# Mutating an antibody Fv against a cyanobacterial translational repressor

The target is the cytotoxic translational repressor of a toxin-antitoxin stability system from Cyanophyceae.

Target sequence: MNANQVPAQPALSRRMSSFKGLEVRYERSFLLDLKNLETVAQRRMQQFVFKDFTSIQQLHSLPGFRALGSSKIFYRFTLDHYLISLEITGQVVKFLRLLPKPEL

Starting heavy (HC) and light (LC) chains, each numbered sequentially: VH: EVQLVESGGGLVRPGRSLRLSCTVSGFTSKNSVSSWVRQAPGKGLEWISFIWTLGSFSTKEYAASVKGRFTISRDDSKNIAYLQMNSLKTEDTAVYYCTRRDINLGDSSGHNAMEVWGQGTTVTVSS VL: DIQMTQSPSSLSASVGDRVTITCRTSQDIDDYLAWYQQKPGKAPKLLIFDADSLHTGVPSRFSGSGSGTVFTLTISSLQPEDFAAYYCQQGYGDPWTFGQGTRLEIK

All structures and binding effects described here are computed predictions, and none has been measured.

## HC Ser108→Arg + LC Phe49→Asn

This pair leaves predicted binding about the same, so the starting design remains the baseline. In CDR-H3, HC Arg108 keeps serine's contact with target Gln58 and reaches target Arg14, where charge repulsion may cancel the added packing. LC framework position 49 has no steady contact either way.

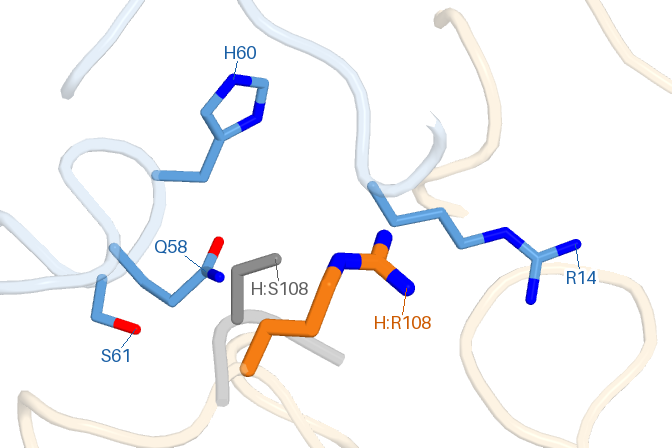
HC Ser108→Arg, with the old side chain gray, the new one orange, and target Arg14, Gln58, His60 and Ser61 blue. These views use one predicted model apiece and draw its polar contacts as dashes; the discussion ignores those that don't recur across predictions.

## HC Leu105→Ser + HC Gly106→Val

The predicted effect is roughly neutral, and the baseline stays. As the pose shifts, the backbone at HC 105 trades its hydrogen bond with target Gln57 for one with target Gln58, which HC Val106 only grazes. HC Trp52 and HC Leu54 gain packing while HC Thr59 loses a hydrogen bond, perhaps an even exchange.

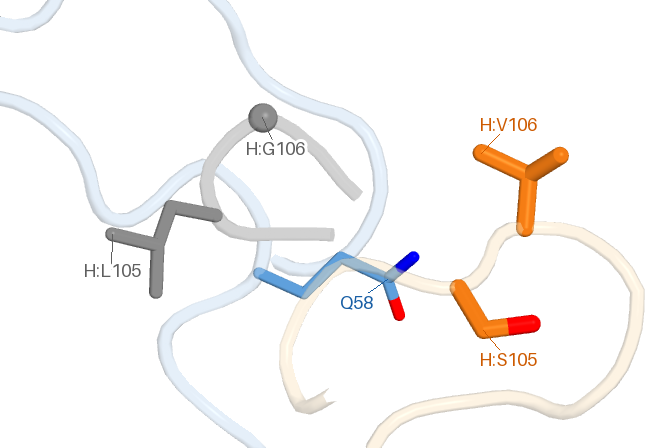
HC Leu105→Ser + HC Gly106→Val beside target Gln58, with the old binder superimposed on the new pose.

## HC Phe57→Ile + HC Ser108→Leu

These mutations are predicted to weaken binding greatly. In the baseline, HC Phe57 of CDR-H2 nestles among target Arg44, Met45, Phe48, Leu79 and Asp80. Isoleucine may fill that site less well than a flat ring, but the candidate has no reliable pose, and the second mutation could contribute.

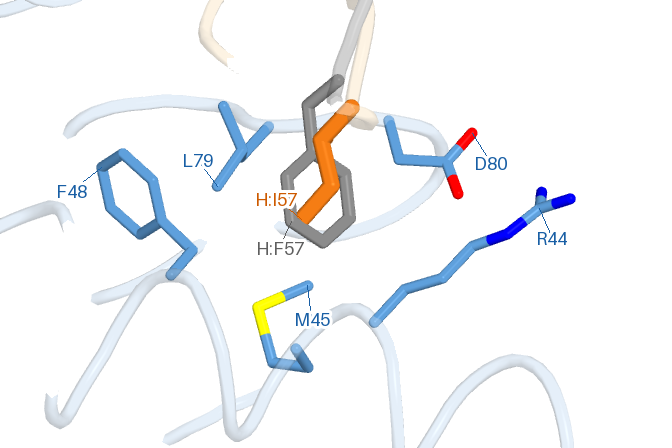
HC Phe57→Ile among target Arg44, Met45, Phe48, Leu79 and Asp80.

## HC Trp52→Met + HC Phe57→Glu + HC Ser58→Arg

The predicted effect is strongly negative, and the binder cannot be placed reliably. Besides removing the HC Phe57 ring, this candidate replaces HC Trp52, which rests on target Pro63, and HC Ser58, whose backbone bonds to target Asp80. Putting a carboxylate in the ring's largely hydrophobic site is one plausible cost.

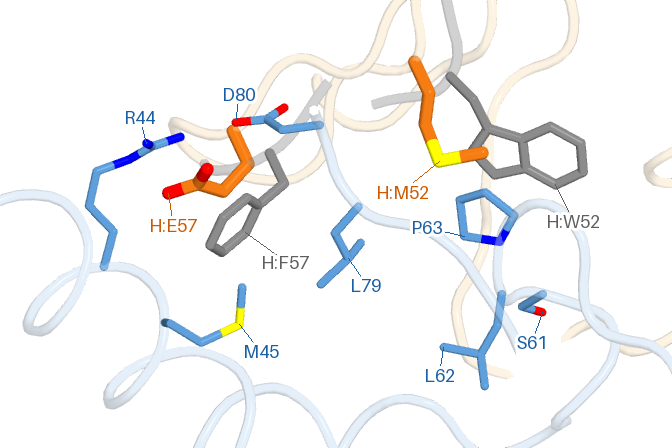
HC Trp52→Met + HC Phe57→Glu, overlaid on the earlier pose, near target Arg44, Met45, Pro63 and Leu79.

## HC Ser56→Gln + LC Asp94→Ser

Binding is predicted to weaken. HC Gln56 preserves the backbone hydrogen bond to target Arg44. In CDR-L3, however, LC Ser94 gives up aspartate's salt bridge with target Arg66, the likelier cause. HC Thr59 also loses its packing against target Pro63.

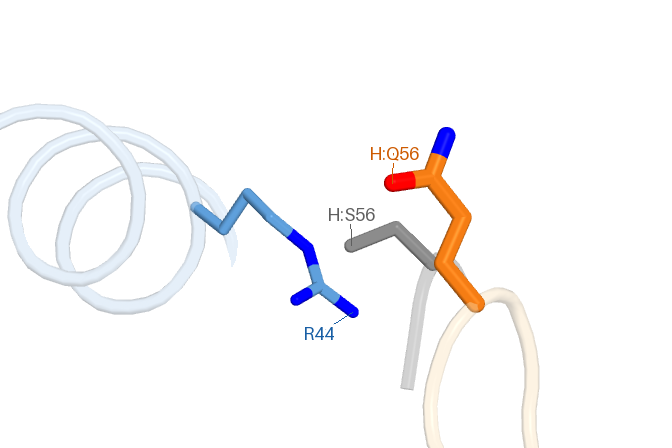
HC Ser56→Gln next to target Arg44.

## HC Phe57→Asp + LC Tyr92→Asn + LC Gly93→Phe

This candidate has a large negative predicted effect and no dependable pose. An acid again replaces the HC Phe57 ring. The light chain also loses a tyrosine lying against target Arg66 and gains bulk where glycine only brushed that residue, so the loss has several possible sources.

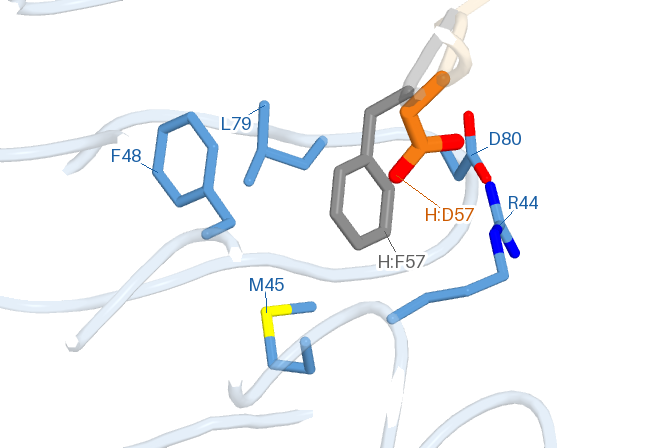
HC Phe57→Asp, overlaid on the earlier pose, among target Arg44, Met45, Phe48, Leu79 and Asp80.

## HC Ser58→Ala + HC Leu105→Pro + HC Asp107→Glu

Together these mutations are predicted to strengthen binding, and the candidate becomes the baseline. HC 58 and HC 105 lose their backbone hydrogen bonds to target Asp80 and Gln57, respectively, while the HC Glu107 backbone gains one to target Gln58.

In the shifted pose, HC Trp52 reaches target Leu62, HC Leu54 reaches target Leu79, and HC Phe57 exchanges target Asp80 for Tyr82. This more hydrophobic packing may explain the gain, possibly aided by proline stiffening CDR-H3, but no single mutation can take the credit.

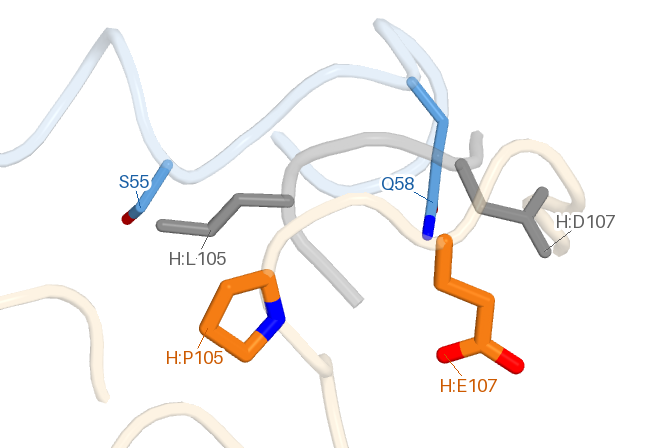
HC Leu105→Pro + HC Asp107→Glu near target Ser55 and Gln58, with the old binder superimposed on the new pose.

## HC Phe57→Ile + HC Thr59→Arg

Predicted binding falls far below the new baseline, with no trustworthy pose. Along with the ring goes HC Thr59, which touches target Pro63 and bonds to the target Asp80 backbone. Arginine may be too long here, although ring loss is the feature shared with the earlier unplaceable candidates.

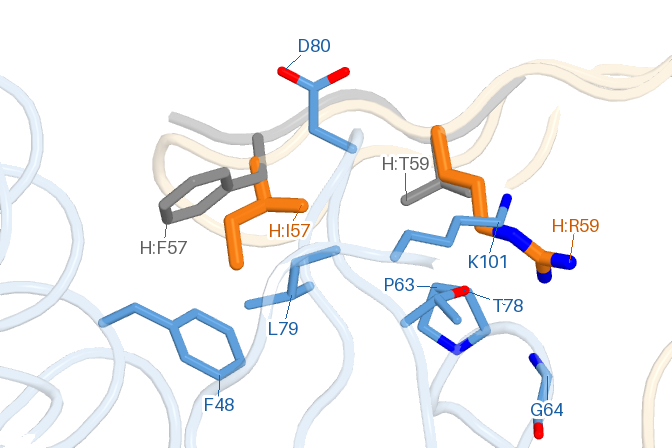
HC Phe57→Ile + HC Thr59→Arg, overlaid on the earlier pose, near target Phe48, Pro63, Leu79 and Asp80.

## HC Trp52→Tyr + HC Glu107→Asp

Here the predicted effect is negative. HC Tyr52 still lies against target Leu62 and Pro63 but loses tryptophan's packing and hydrogen bond with target Ser61. Restoring HC Asp107 removes the backbone bond to target Gln58. Either loss could matter.

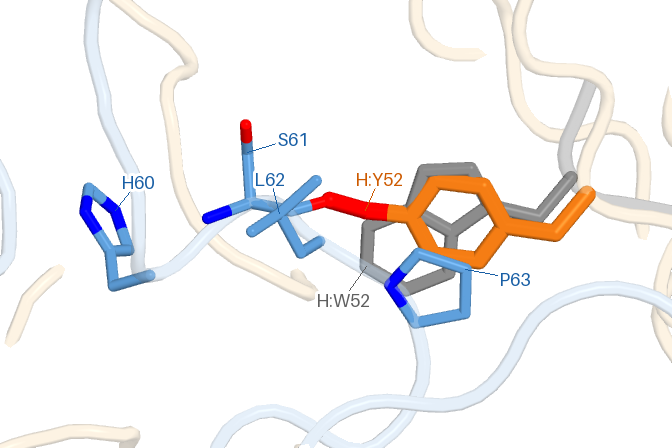
HC Trp52→Tyr beside target His60, Ser61, Leu62 and Pro63.

## HC Gly55→Ser + HC Ala58→Leu

The predicted effect is positive, and both mutations join the baseline. Where glycine only skimmed target Asp52, HC Ser55 presses against this helix residue and hydrogen-bonds to it, a natural pairing of hydroxyl and carboxylate. HC Leu58 turns alanine's faint contact with target Asp80 into backbone hydrogen bonding.

The pose shifts too, bringing HC Trp52 onto target Gly64 and HC Thr59 onto target Thr78. Since leucine bonds through its backbone, any benefit from its side chain is probably indirect.

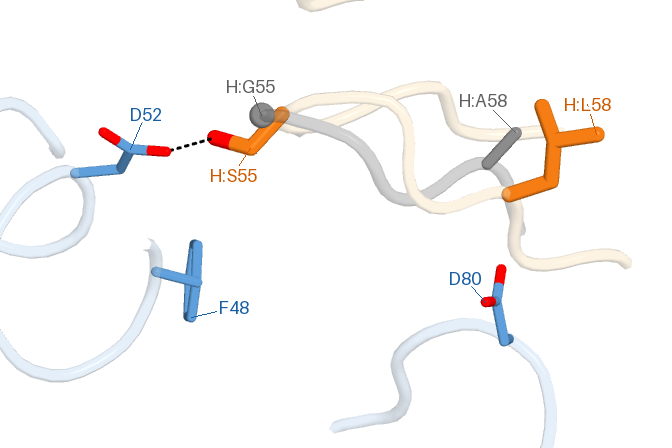
HC Gly55→Ser + HC Ala58→Leu with target Phe48, Asp52 and Asp80.

## HC Ser55→Ala + HC Gly106→Tyr + LC Asp31→Pro

This combination is predicted to weaken binding. Lacking a hydroxyl, HC Ala55 loses the bond to target Asp52 and leans on target Phe48. In CDR-L1, LC Pro31 touches target Arg14 and Arg15 but forfeits aspartate's salt bridge to the latter. New packing, including HC Tyr106 against target Ser55, apparently cannot repay these polar losses.

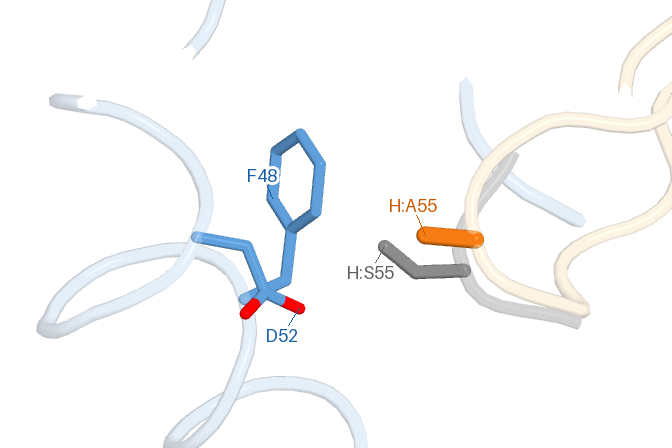
HC Ser55→Ala near target Phe48 and Asp52.

## HC Phe57→Tyr + LC Ser53→Thr

The pair has a negative predicted effect. HC Tyr57 adds hydrogen bonds to target Asp52 and the backbone of target Arg44 and Phe48, yet loses contact with target Met45 and Asp80. Nearby, HC Leu54 lets go of target Ile56 and Pro63, so accommodating the hydroxyl may disrupt valuable packing. In CDR-L2, LC Thr53 loses only a glancing contact with target Arg14.

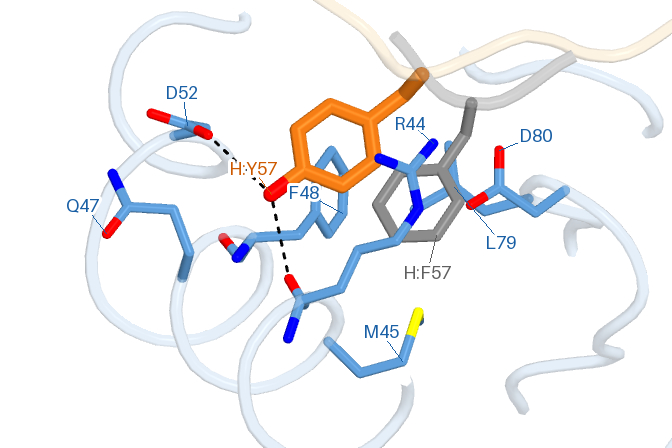
HC Phe57→Tyr among target Arg44, Met45, Phe48, Asp52 and Leu79.

## HC Trp52→Tyr + HC Leu58→Ala + HC Asn104→Leu

Binding is predicted to weaken sharply. HC Tyr52 still meets target Pro63, and HC Ala58 keeps the backbone bonds to target Asp80. The clearest loss is in CDR-H3, where HC Asn104 bonds to the backbone of target Ser55 and Gln57 and rests against target Ile56. Leucine lacks the amide and makes no steady contact in the shifted pose, making it the leading suspect.

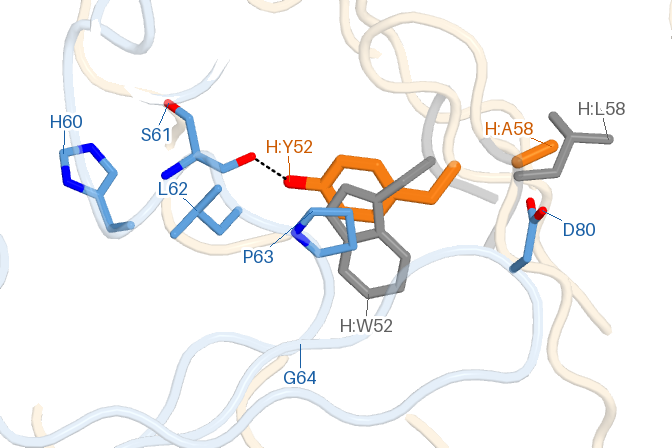
HC Trp52→Tyr + HC Leu58→Ala with target Ser61, Pro63, Gly64 and Asp80.

## HC Glu107→Tyr + LC Phe49→Leu + LC Tyr92→Phe

The predicted effect is large and negative. HC 107 and LC 49 have little or no target contact before or after. LC Phe92 holds on to target His60 but loses tyrosine's hydrogen bond to target Tyr75 and its packing with target Lys72 and Tyr75. The hydroxyl may anchor the ring, though indirect effects of the other mutations remain possible.

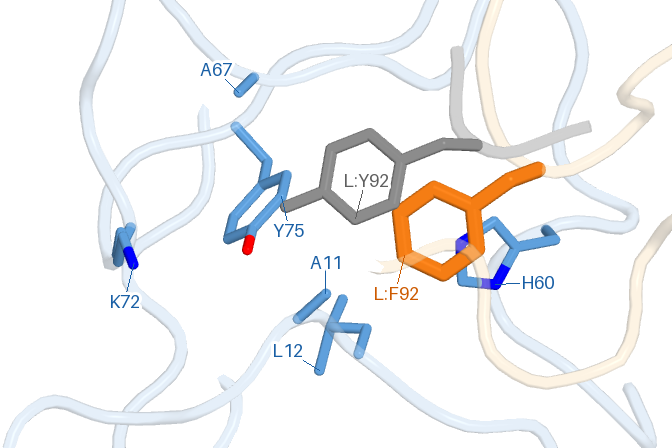
LC Tyr92→Phe near target His60, Lys72 and Tyr75.

## HC Leu54→Ile + HC Asn104→Leu + HC Glu107→Ser

Weaker binding is predicted for this candidate. HC Ile54 swaps contact with target Ile56 for target Leu79. The backbones of HC Leu104 and HC Ser107 bond to target Gln58, but asparagine's bonds to the target backbone vanish. The pose shifts and HC Leu58 loses its bond to the target Asp80 backbone, so the cost may span both loops.

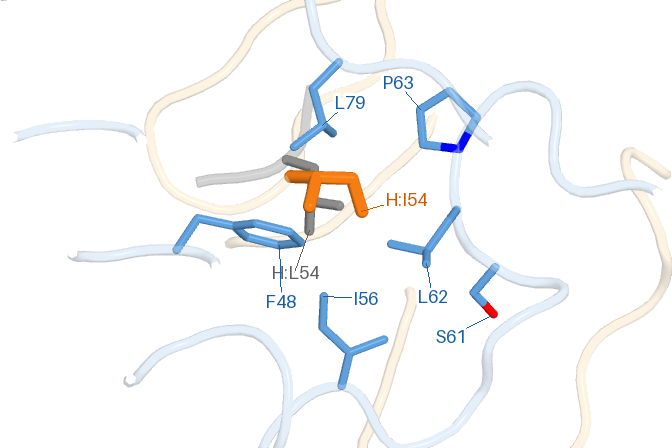
HC Leu54→Ile among target Phe48, Ile56, Pro63 and Leu79.

## HC Pro105→Leu + LC Ser53→Gly

These mutations are predicted to weaken binding greatly. Proline rested on target Gln58, whereas HC Leu105 contacts target Ile56 and regains the backbone bond with target Gln57. LC Gly53 loses a faint contact with target Arg14, and CDR-H2 packing rearranges as the pose moves. The contacts do not explain so large a drop, though both mutations could loosen their loops.

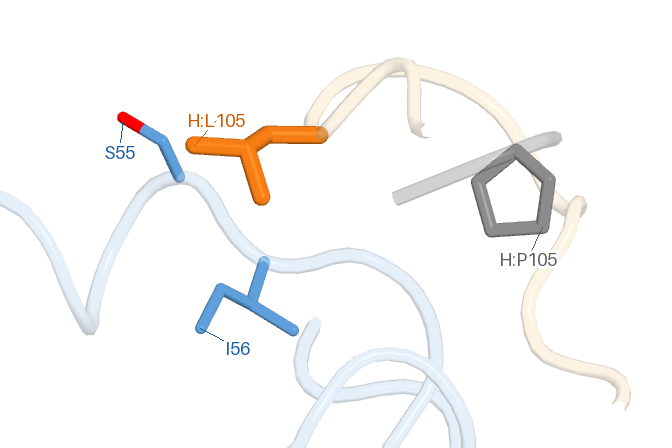
HC Pro105→Leu near target Ser55 and Ile56, with the old binder superimposed on the new pose.

## HC Arg101→Ser + HC Asn104→Thr

A strongly negative effect is predicted, and the baseline stands. HC Ser101 loses only a marginal contact with target Gln58, but HC Thr104 loses asparagine's whole hold on target Ser55, Ile56 and Gln57 as the pose shifts. Polarity alone seems insufficient here, and the amide's reach and geometry may be what counts.

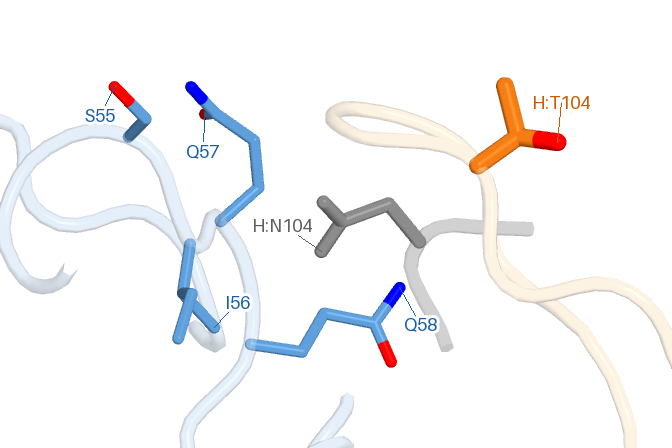
HC Asn104→Thr beside target Ser55, Ile56, Gln57 and Gln58.

## HC Gly55→Ser + HC Ser58→Leu + HC Leu105→Pro + HC Asp107→Glu

The best design overall carries these four mutations. It is predicted to bind far more strongly than the starting design, with a confidently modelled interface.

Final sequences: VH: EVQLVESGGGLVRPGRSLRLSCTVSGFTSKNSVSSWVRQAPGKGLEWISFIWTLSSFLTKEYAASVKGRFTISRDDSKNIAYLQMNSLKTEDTAVYYCTRRDINPGESSGHNAMEVWGQGTTVTVSS VL: DIQMTQSPSSLSASVGDRVTITCRTSQDIDDYLAWYQQKPGKAPKLLIFDADSLHTGVPSRFSGSGSGTVFTLTISSLQPEDFAAYYCQQGYGDPWTFGQGTRLEIK

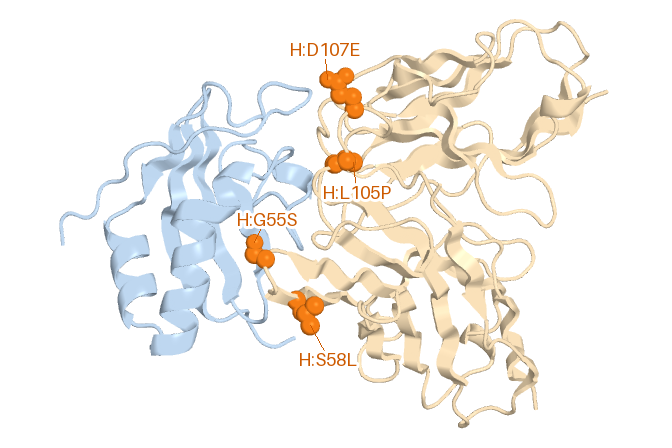
The final complex, with the target pale blue, the binder pale orange, and side chains that differ from the start as orange spheres.

## What this target wants from a binder

Because mutations came in groups, preferences at single positions are inferences. In CDR-H2, the predictions favor phenylalanine at HC 57 against target Met45, Phe48 and Leu79, supported by hydrophobic HC Trp52 and HC Leu54 around target Pro63. Beside this patch, they favor a small hydroxyl at HC 55 for target Asp52 and an HC 58 backbone positioned to bond with target Asp80.

In CDR-H3, they favor HC Asn104 for bonding to the target backbone, together with HC Pro105 and HC Glu107. On the light chain, they favor LC Tyr92 for target Tyr75 and acids facing basic residues: LC Asp31 pairs with target Arg15, and LC Asp28 and LC Asp30 with target Lys72. Framework HC Glu61 similarly meets target Lys101.

The predictions argue against acidic or branched aliphatic residues at HC 57, and against trading hydrogen bonds or salt bridges for nonpolar bulk. Even conservative swaps deserve caution: predicted binding weakens in the candidates that add a hydroxyl at HC 57 or remove one at LC 92.